The target is an HTH LytTR-type domain-containing protein from Paenibacillus.

Target sequence: MDIPVVDLKTGTPKVIQSKHVIFFESKEGDTIIHTRTAEYRPAYALRDFAPILLPEGFETLEKSNLTNMTEVMDYDSSSKKAFFDKSRKGKHVNVSRRNKEKLEGI

Starting antibody Fv, numbered sequentially along each chain: VH: EVQLVQSGAEVKKPGESLKISCKGSGYTFTNYNIGWVRQMPGKGLEWMGIIDPSDSETRYSPSFQGQVTISADKSITTAYLQWSSLKASDTAMYYCARLSHYLSFAYWGQGTLVTVSS VL: DIVMTQTPLSSPVTLGQPASISCRSSQSLLSIINVDMLSWLQQRPGQPPRLLIYDASKRASGVPDRFSGSGAGTDFTLKISRVEAEDVGVYYCMQNLFGTYTFGGGTKVEIK

Folding the sequences together gives this model.
């Protein structure tokens, strides 16, 4: 889906595609969208995206995120973090204990 | 806690150079842009420009383009505002401020008073 | 270039009474994310500015609920429901649309 956003680096408007999103997070009550290279501010809260994007392979791995499972490349069970690269040095999301089963096979 | 600590007051003569600083602490410096704001004595606030400390990309207000240089050194978490040749009309209070994720100036330095007089 | 116009220039108010400040922009501040990109700042005498309101109506952290923002598009209002002595100062509106920033000329709130 197309998502109207404001780019957090430039402050300028942009339309991004949900397939390029790696995860959403909640920060201080506001929603932040992450791609591999950038961060954006959307119109809608994280909870409003969840029912729309679950059919596209997104999952809630912790109550403060919405993660594109097709973009997850690694899971570190000791730190409880899912990564979007194999180096474990890039962007990541926290995984709650109840959600760790969603990462089986990774 | 987020803190922006600015360099101390300056008294200068016209034609002299000056570089003032803004040191950020209590957050990841490269994650948030730093803006500079001028307040002339008894006057309102004026946005001068903004810098992304991660890559030093800067944007200037048209009124200040070519008049000042904004820079940052991420290794010491410090942003700078500098003049190559001060004018008496540069006499003002100068603030640095950090953006939030909602793109407004949520955190402010204490200000640096610059006085330029013969 | 977005021009921000504030009225009144000065607002003398009796303690405990409401104050109301207007801000008008030369063009709509409504973004493509359906948010009015308008902030309100307070500057107490001798102090740096302080963010009060962002997104036209959302209070920043630690701001008392007697401060409220309203309006949309080109017309915005800051209200103080009951003015306290600590509310003396100059109030600025600011646009943050398109990654640029413009302040209004300021409104001085003072106790009469």
């Amino acid at each position: 889906m197309d998502i109207p956003v404001v780019d957090l680096k430039t402050g300028t408007p942009k339309v991004i595609q949900s397939k390029h999103v790696i995860f959403f997070e909640s920060k201080e009550g506001d929603t932040i969208i992450h791609t591999r290279t950038a961060e954006y501010r959307p119109a809608y809260a994280l909870r409003d995206f969840a029912p729309i994007l679950l059919p596209e392979g997104f999952e809630t791995l912790e109550k403060s995120n919405l993660t594109n499972m097709t973009e997850v490349m690694d899971y570190d069970s000791s730190s409880k973090k899912a990564f979007f690269d194999k180096s474990r040095k890039g962007k990541h999301v926290n995984v709650s204990r109840r959600n760790k089963e969603k990462l089986e096979g990774i | 806690e987020v803190q922006l600590v600015q360099s101390g007051a300056e008294v200068k003569k016209p034609g002299e150079s000056l570089k003032i600083s803004c040191k950020g602490s209590g957050y990841t410096f490269t994650n948030y842009n730093i803006g500079w704001v001028r307040q002339m004595p008894g006057k309102g606030l004026e946005w001068m420009g903004i810098i992304d400390p991660s890559d030093s990309e800067t944007r200037y207000s048209p009124s200040f383009q070519g008049q000042v240089t904004i820079s940052a050194d991420k290794s010491i978490t410090t942003a700078y505002l500098q003049w190559s040749s001060l004018k008496a009309s540069d006499t003002a209070m100068y603030y640095c401020a950090r953006l939030s994720h909602y793109l407004s100036f949520a955190y402010w330095g204490q200000g640096t008073l610059v006085t330029v007089s013969s | 270039d977005i021009v921000m116009t504030q009225t009144p220039l000065s607002s003398p108010v009796t303690l405990g009474q409401p104050a109301s400040i207007s801000c008008r922009s030369s063009q709509s501040l409504l973004s493509i994310i359906n948010v009015d990109m308008l902030s309100w700042l307070q500057q107490r005498p001798g102090q740096p500015p302080r963010l009060l309101i962002y997104d036209a109506s959302k209070r920043a952290s630690g701001v008392p609920d007697r401060f409220s923002g309203s309006g949309a598009g080109t017309d915005f209002t800051l209200k103080i429901s009951r003015v306290e002595a600590e509310d003396v100062g100059v109030y600025y509106c600011m646009q943050n649309l398109f990654g640029t920033y413009t302040f209004g000329g300021g409104t001085k709130v003072e106790i009469k």

All structures and binding effects described here are computed, not measured.

The first candidate, H:E57M + H:L103I, is predicted to weaken binding greatly (H: and L: mark the heavy and light chains; target residues have no prefix). In the starting design, H:E57 in CDR-H2 forms a salt bridge with K9, and H:L103 in CDR-H3 rests against L8. Methionine removes the charge, while isoleucine branches closer to the backbone. Either could be responsible, as the candidate cannot be placed reliably on the target. The starting design remains the parent sequence, on which the next candidate is built.

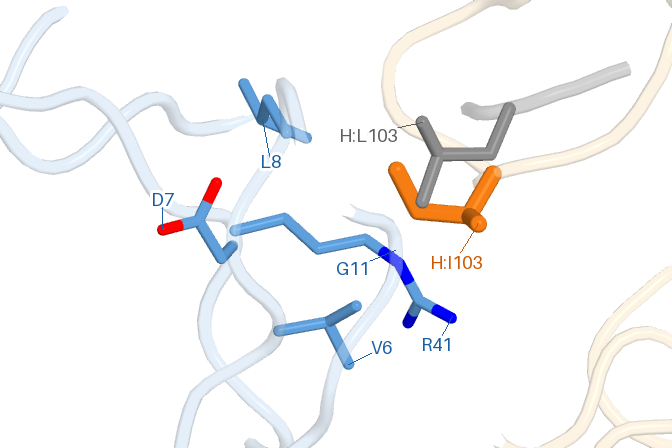
H:L103I near target V6, L8 and R41, with the old side chain gray, the new one orange and target residues blue. The close-ups each come from a single predicted structure, whose polar contacts are dashed; the text counts only contacts that most of the models share.

With H:R59Y + L:I32L, predicted binding weakens. H:R59 in CDR-H2 lies against T10 and hydrogen-bonds to its backbone, while L:I32 in CDR-L1 contacts P4 and P13. Tyrosine may not reproduce the arginine's bond, and leucine may fit the prolines less well, but the new contacts are uncertain.

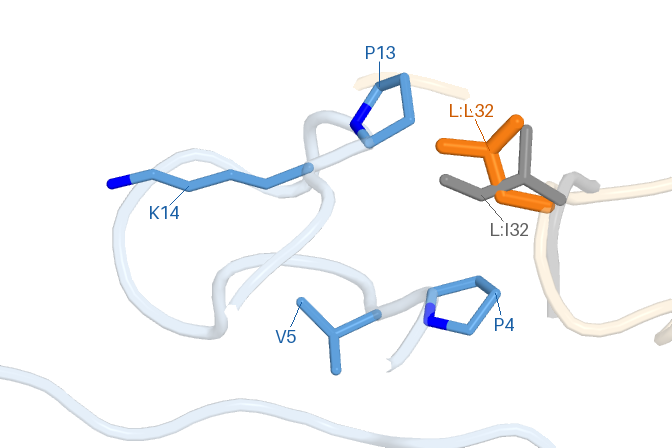
L:I32L overlaid on the parent's pose, near target P4 and P13.

H:S54D + H:L103H leaves predicted binding about the same. Position H:54 in CDR-H2 only grazes K9 as either residue, whereas histidine at H:103 trades the nonpolar contact with L8 for a hydrogen bond to D30. The binder shifts: H:Y32 meets L8 and the H:T30 backbone bonds to K9, but H:D55 and H:E57 lose their salt bridges to that lysine. Gains and losses may cancel, and the parent sequence is kept.

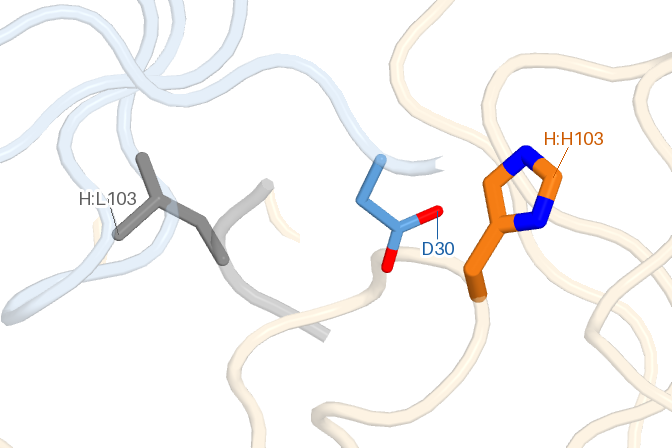
H:L103H beside target D30, with the old binder overlaid on the new pose.

The single replacement H:Y32F is predicted to weaken binding sharply. This CDR-H1 tyrosine only brushes K27, and phenylalanine differs just by lacking the hydroxyl. That group apparently matters, but the parent's contacts do not explain why, and the candidate has no dependable bound structure.

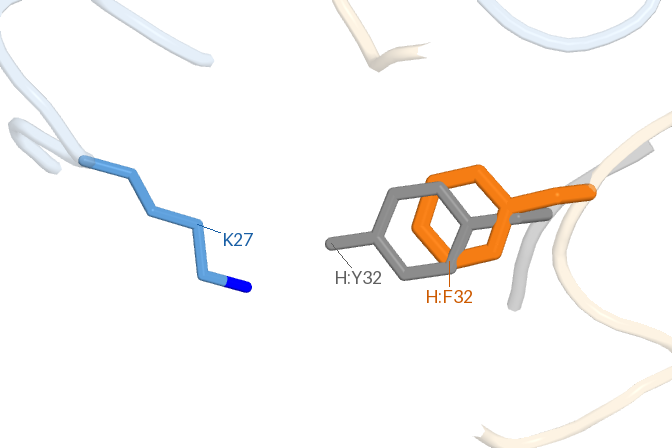
H:Y32F beside target K27.

A large predicted weakening also follows H:Y32E + L:I32Q. Glutamate might in principle pair with K27, but it removes the aromatic ring, and glutamine brings a polar amide to the nonpolar P4 and P13. The complex is too uncertain to show which change matters more.

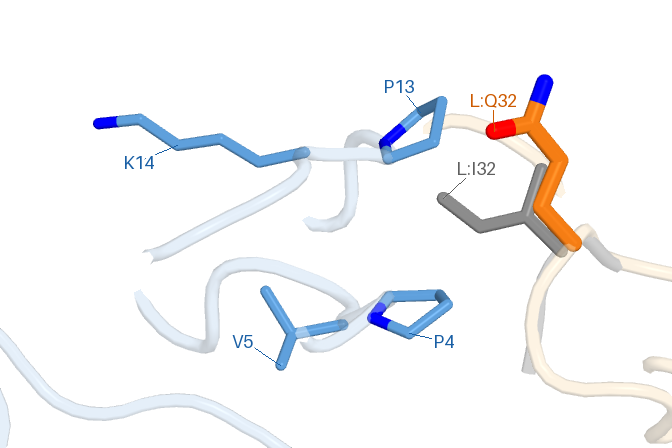
L:I32Q overlaid on the parent's pose, near target P4, V5 and P13.

H:H101N + L:F98D is predicted to strengthen binding. In CDR-H3, asparagine keeps the histidine's hydrogen bonds to D30 and the K27 backbone, along with its contact with I32, but no longer lies against E28. That glutamate now forms a salt bridge with H:R98 and touches H:Y32, so the smaller side chain may make room for other partners. In CDR-L3, aspartate gives up most of the phenylalanine's contact with P13, which L:S31 now meets. Elsewhere, H:R59 loses its bond to T10, and CDR-L1 loses some contact with P4 and V6. Neither replacement can be credited alone, and both enter the parent sequence.

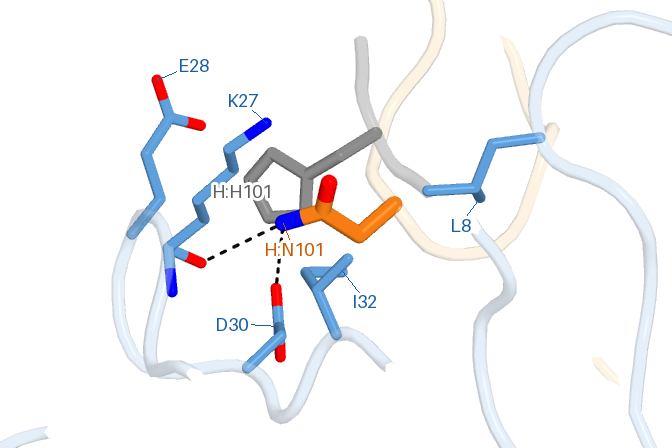
H:H101N among target K27, E28, D30 and I32.

For H:L103F + L:I32P, the prediction is much weaker binding. H:L103 now nestles against V6, L8 and G11, where a rigid phenyl ring may not fit. Proline at L:32 could distort CDR-L1 where isoleucine meets P13. Both explanations are tentative without a trustworthy model of the complex.

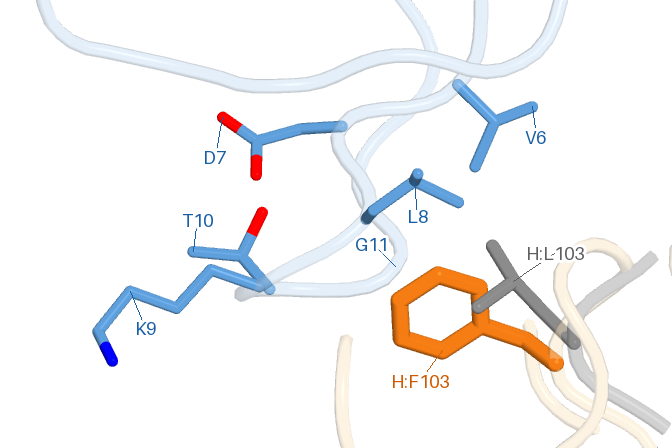
H:L103F beside the target segment from V6 to G11.

H:N31D is predicted to strengthen binding greatly. The CDR-H1 asparagine makes only glancing contact with K27, whereas aspartate forms a salt bridge with it. The side chains are nearly the same shape, so the added charge is the likely cause. Other contacts adjust: the H:Y102 backbone bonds to R41, L:I32 regains P4 and L:I33 regains V6, while the losses include the hydrogen bond from H:N101 to D30. The replacement is carried forward.

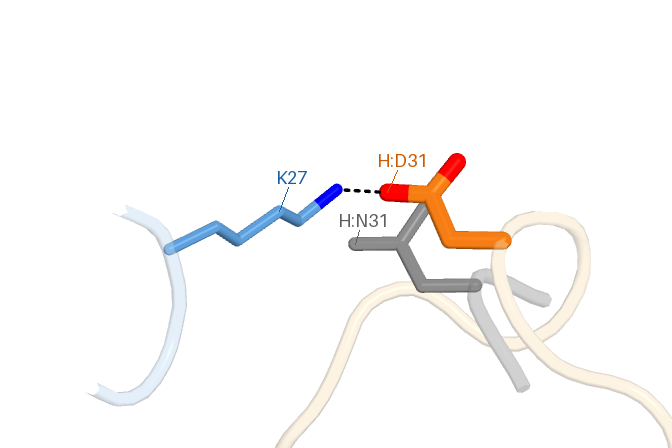
H:N31D beside target K27.

Modelled binding weakens severely with H:R98P. This arginine at the base of CDR-H3 pairs with E28. Proline cannot form that salt bridge and also restricts the backbone, so lost charge and altered loop shape may both contribute. No reliable bound arrangement emerges.

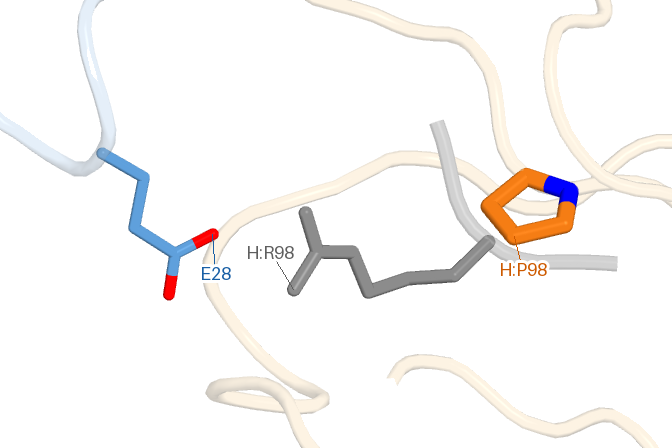
H:R98P beside target E28.

The pair H:Y32W + H:R59Y is likewise predicted to weaken binding greatly. H:Y32 now sits against K27 and E28, where tryptophan may be too large. H:R59 touches T10 and hydrogen-bonds to the K9 backbone, a role suited to a long, flexible donor. The new contacts are unresolved, and although H:R59Y appears in an earlier unfavorable pair, neither pair isolates it.

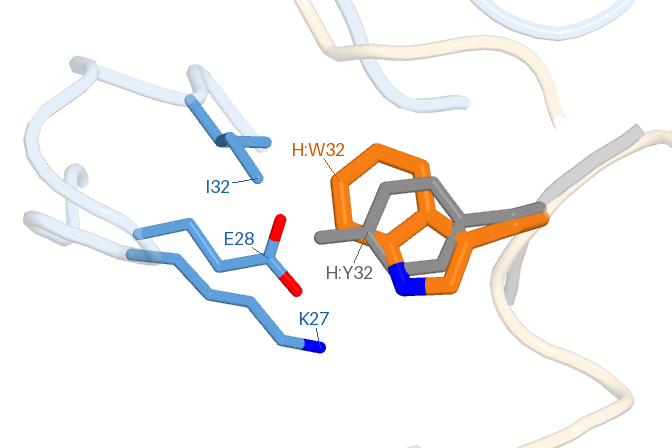
H:Y32W near target K27, E28 and I32.

L:D55N + L:D98P is expected to weaken binding substantially. L:D55 in CDR-L2 forms a salt bridge with R41, which neutral asparagine cannot preserve. In the current parent sequence, L:D98 makes a backbone-to-backbone hydrogen bond with G11, and proline could disturb its geometry. The candidate's placement is too doubtful to separate these effects.

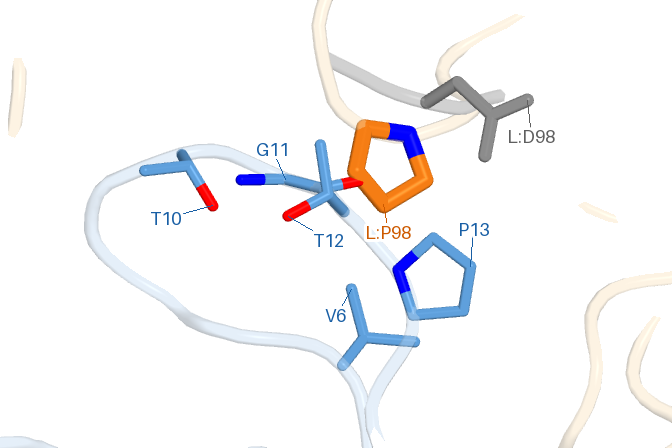
L:D98P overlaid on the parent's pose, near target T10, G11 and P13.

With H:Y102T + L:D98L, predicted binding strengthens. Threonine in CDR-H3 retains the backbone hydrogen bond to R41 and also settles against that residue. Leucine at L:98 loses the backbone bond to G11 but contacts P13, whose nonpolar ring suits a hydrocarbon side chain. Closer packing at either site could explain the gain, and both replacements join the parent sequence.

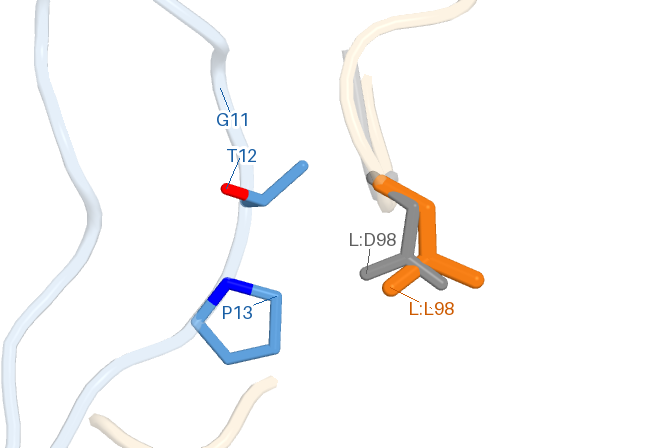
L:D98L beside target G11, T12 and P13.

H:T102W is predicted to weaken binding sharply. Threonine fits against R41, while the tryptophan candidate has no well-defined position on the target. Earlier parent sequences accommodate tyrosine here, so the difficulty may be the broader indole rather than aromatic rings in general.

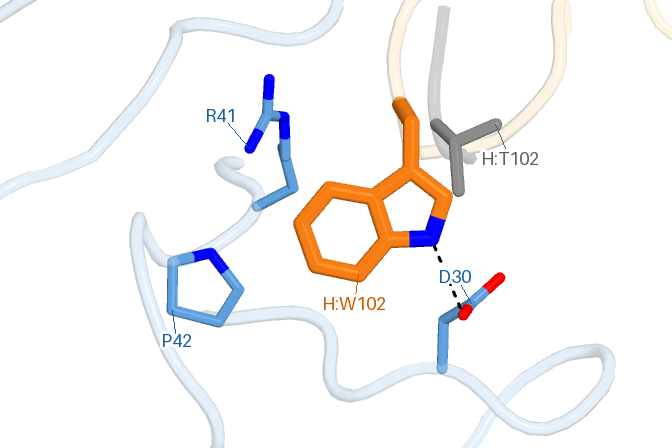
H:T102W near target D30, R41 and P42.

The replacement H:Y32R weakens predicted binding. Arginine forms a salt bridge with E39 in place of the tyrosine's contacts with K27 and E28. The new charge pair apparently does not repay what is lost with the tyrosine.

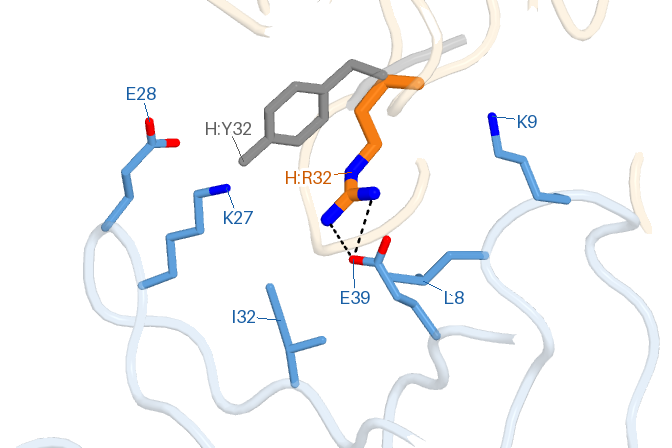
H:Y32R among target K27, E28 and E39.

Binding is predicted to weaken greatly with H:D31Q + H:N33E, both in CDR-H1. Glutamine lacks the charge that pairs with K27. H:N33 hydrogen-bonds to the K9 backbone, and glutamate is longer and lacks the amide donor, so it may fit poorly even beside a lysine. The candidate's own contacts cannot be assigned with confidence.

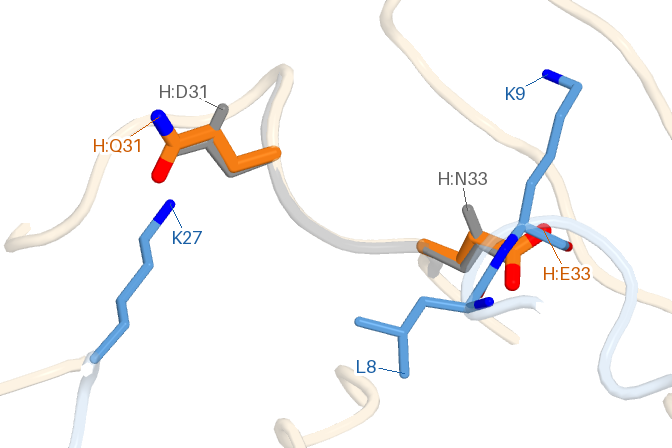
H:D31Q + H:N33E overlaid on the parent's pose, near target L8, K9 and K27.

H:D55Y also brings a large predicted weakening. The aspartate joins H:D52 and H:E57 in an acidic CDR-H2 cluster around K9. Tyrosine removes charge and adds bulk, and no credible complex results. Crowding may contribute, since the shifted H:S54D + H:L103H candidate loses this salt bridge at little net cost.

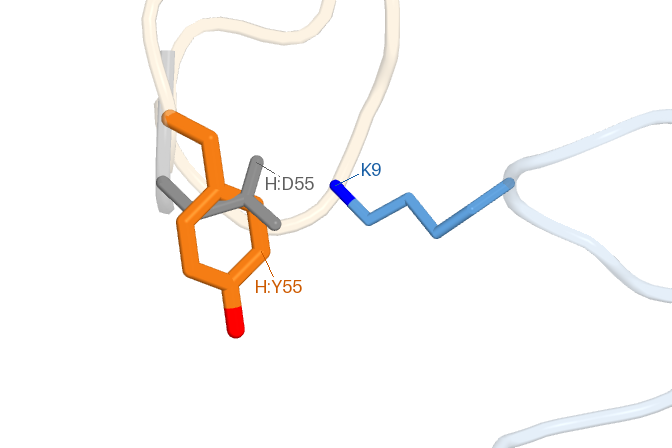
H:D55Y beside target K9.

H:T102E is predicted to weaken binding severely. Glutamate might seem a natural partner for R41, which the threonine touches, but the acidic D30 is also nearby. Repulsion or the cost of burying a charge could be responsible, though the model is too uncertain to tell.

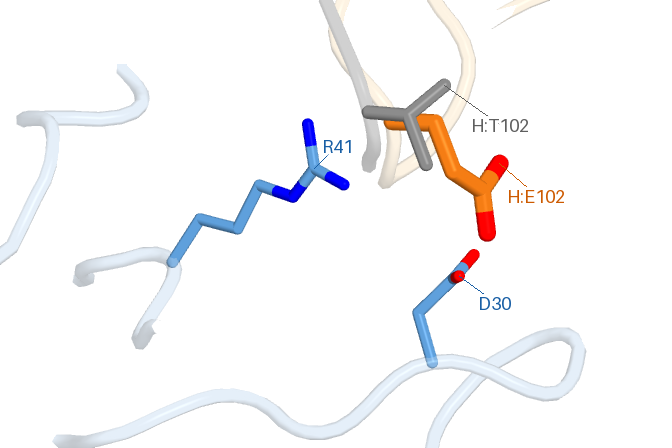
H:T102E overlaid on the parent's pose, near target D30 and R41.

The highest-ranked design carries H:N31D + H:H101N + H:Y102T + L:F98L. It has a confidently modelled interface and is predicted to bind much more strongly than the starting design.

Final sequence: VH: EVQLVQSGAEVKKPGESLKISCKGSGYTFTDYNIGWVRQMPGKGLEWMGIIDPSDSETRYSPSFQGQVTISADKSITTAYLQWSSLKASDTAMYYCARLSNTLSFAYWGQGTLVTVSS VL: DIVMTQTPLSSPVTLGQPASISCRSSQSLLSIINVDMLSWLQQRPGQPPRLLIYDASKRASGVPDRFSGSGAGTDFTLKISRVEAEDVGVYYCMQNLLGTYTFGGGTKVEIK

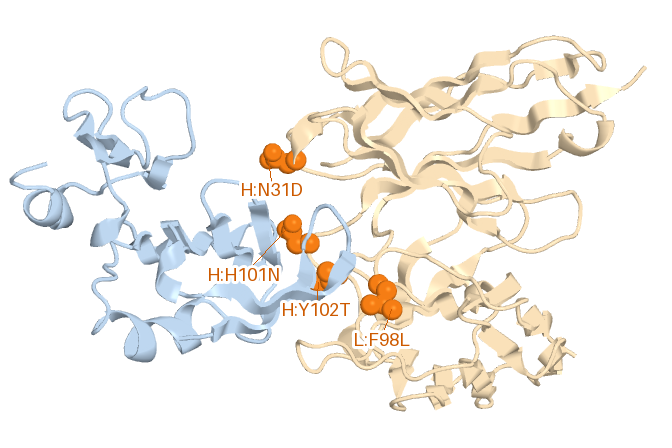
The final complex, with the target pale blue, the binder pale orange and side chains that differ from the start as orange spheres.

The predictions favor a binder that matches this target's charges: acidic side chains at H:52, H:55 and H:57 around K9, aspartate at H:31 for K27 and at L:55 for R41, and arginine at H:98 for E28. Single replacements support this most directly at H:31, H:55 and H:98. Compact, neutral polar residues suit H:33 at the K9 backbone, H:101 at the K27 backbone and H:102 beside R41, while tyrosine is preferred at H:32. Aliphatic side chains cover the nonpolar surface, with H:L103 against V6 and L8, L:I32 against P4 and P13, L:L98 against P13, and L:I33 between V5–V6 and R41–A43.

The predictions disfavor phenylalanine or arginine at H:32, tyrosine at H:55, proline at H:98, and tryptophan or glutamate at H:102. Paired replacements suggest, less firmly, avoiding proline in the light-chain contact loops and keeping H:R59 and the existing salt bridges intact.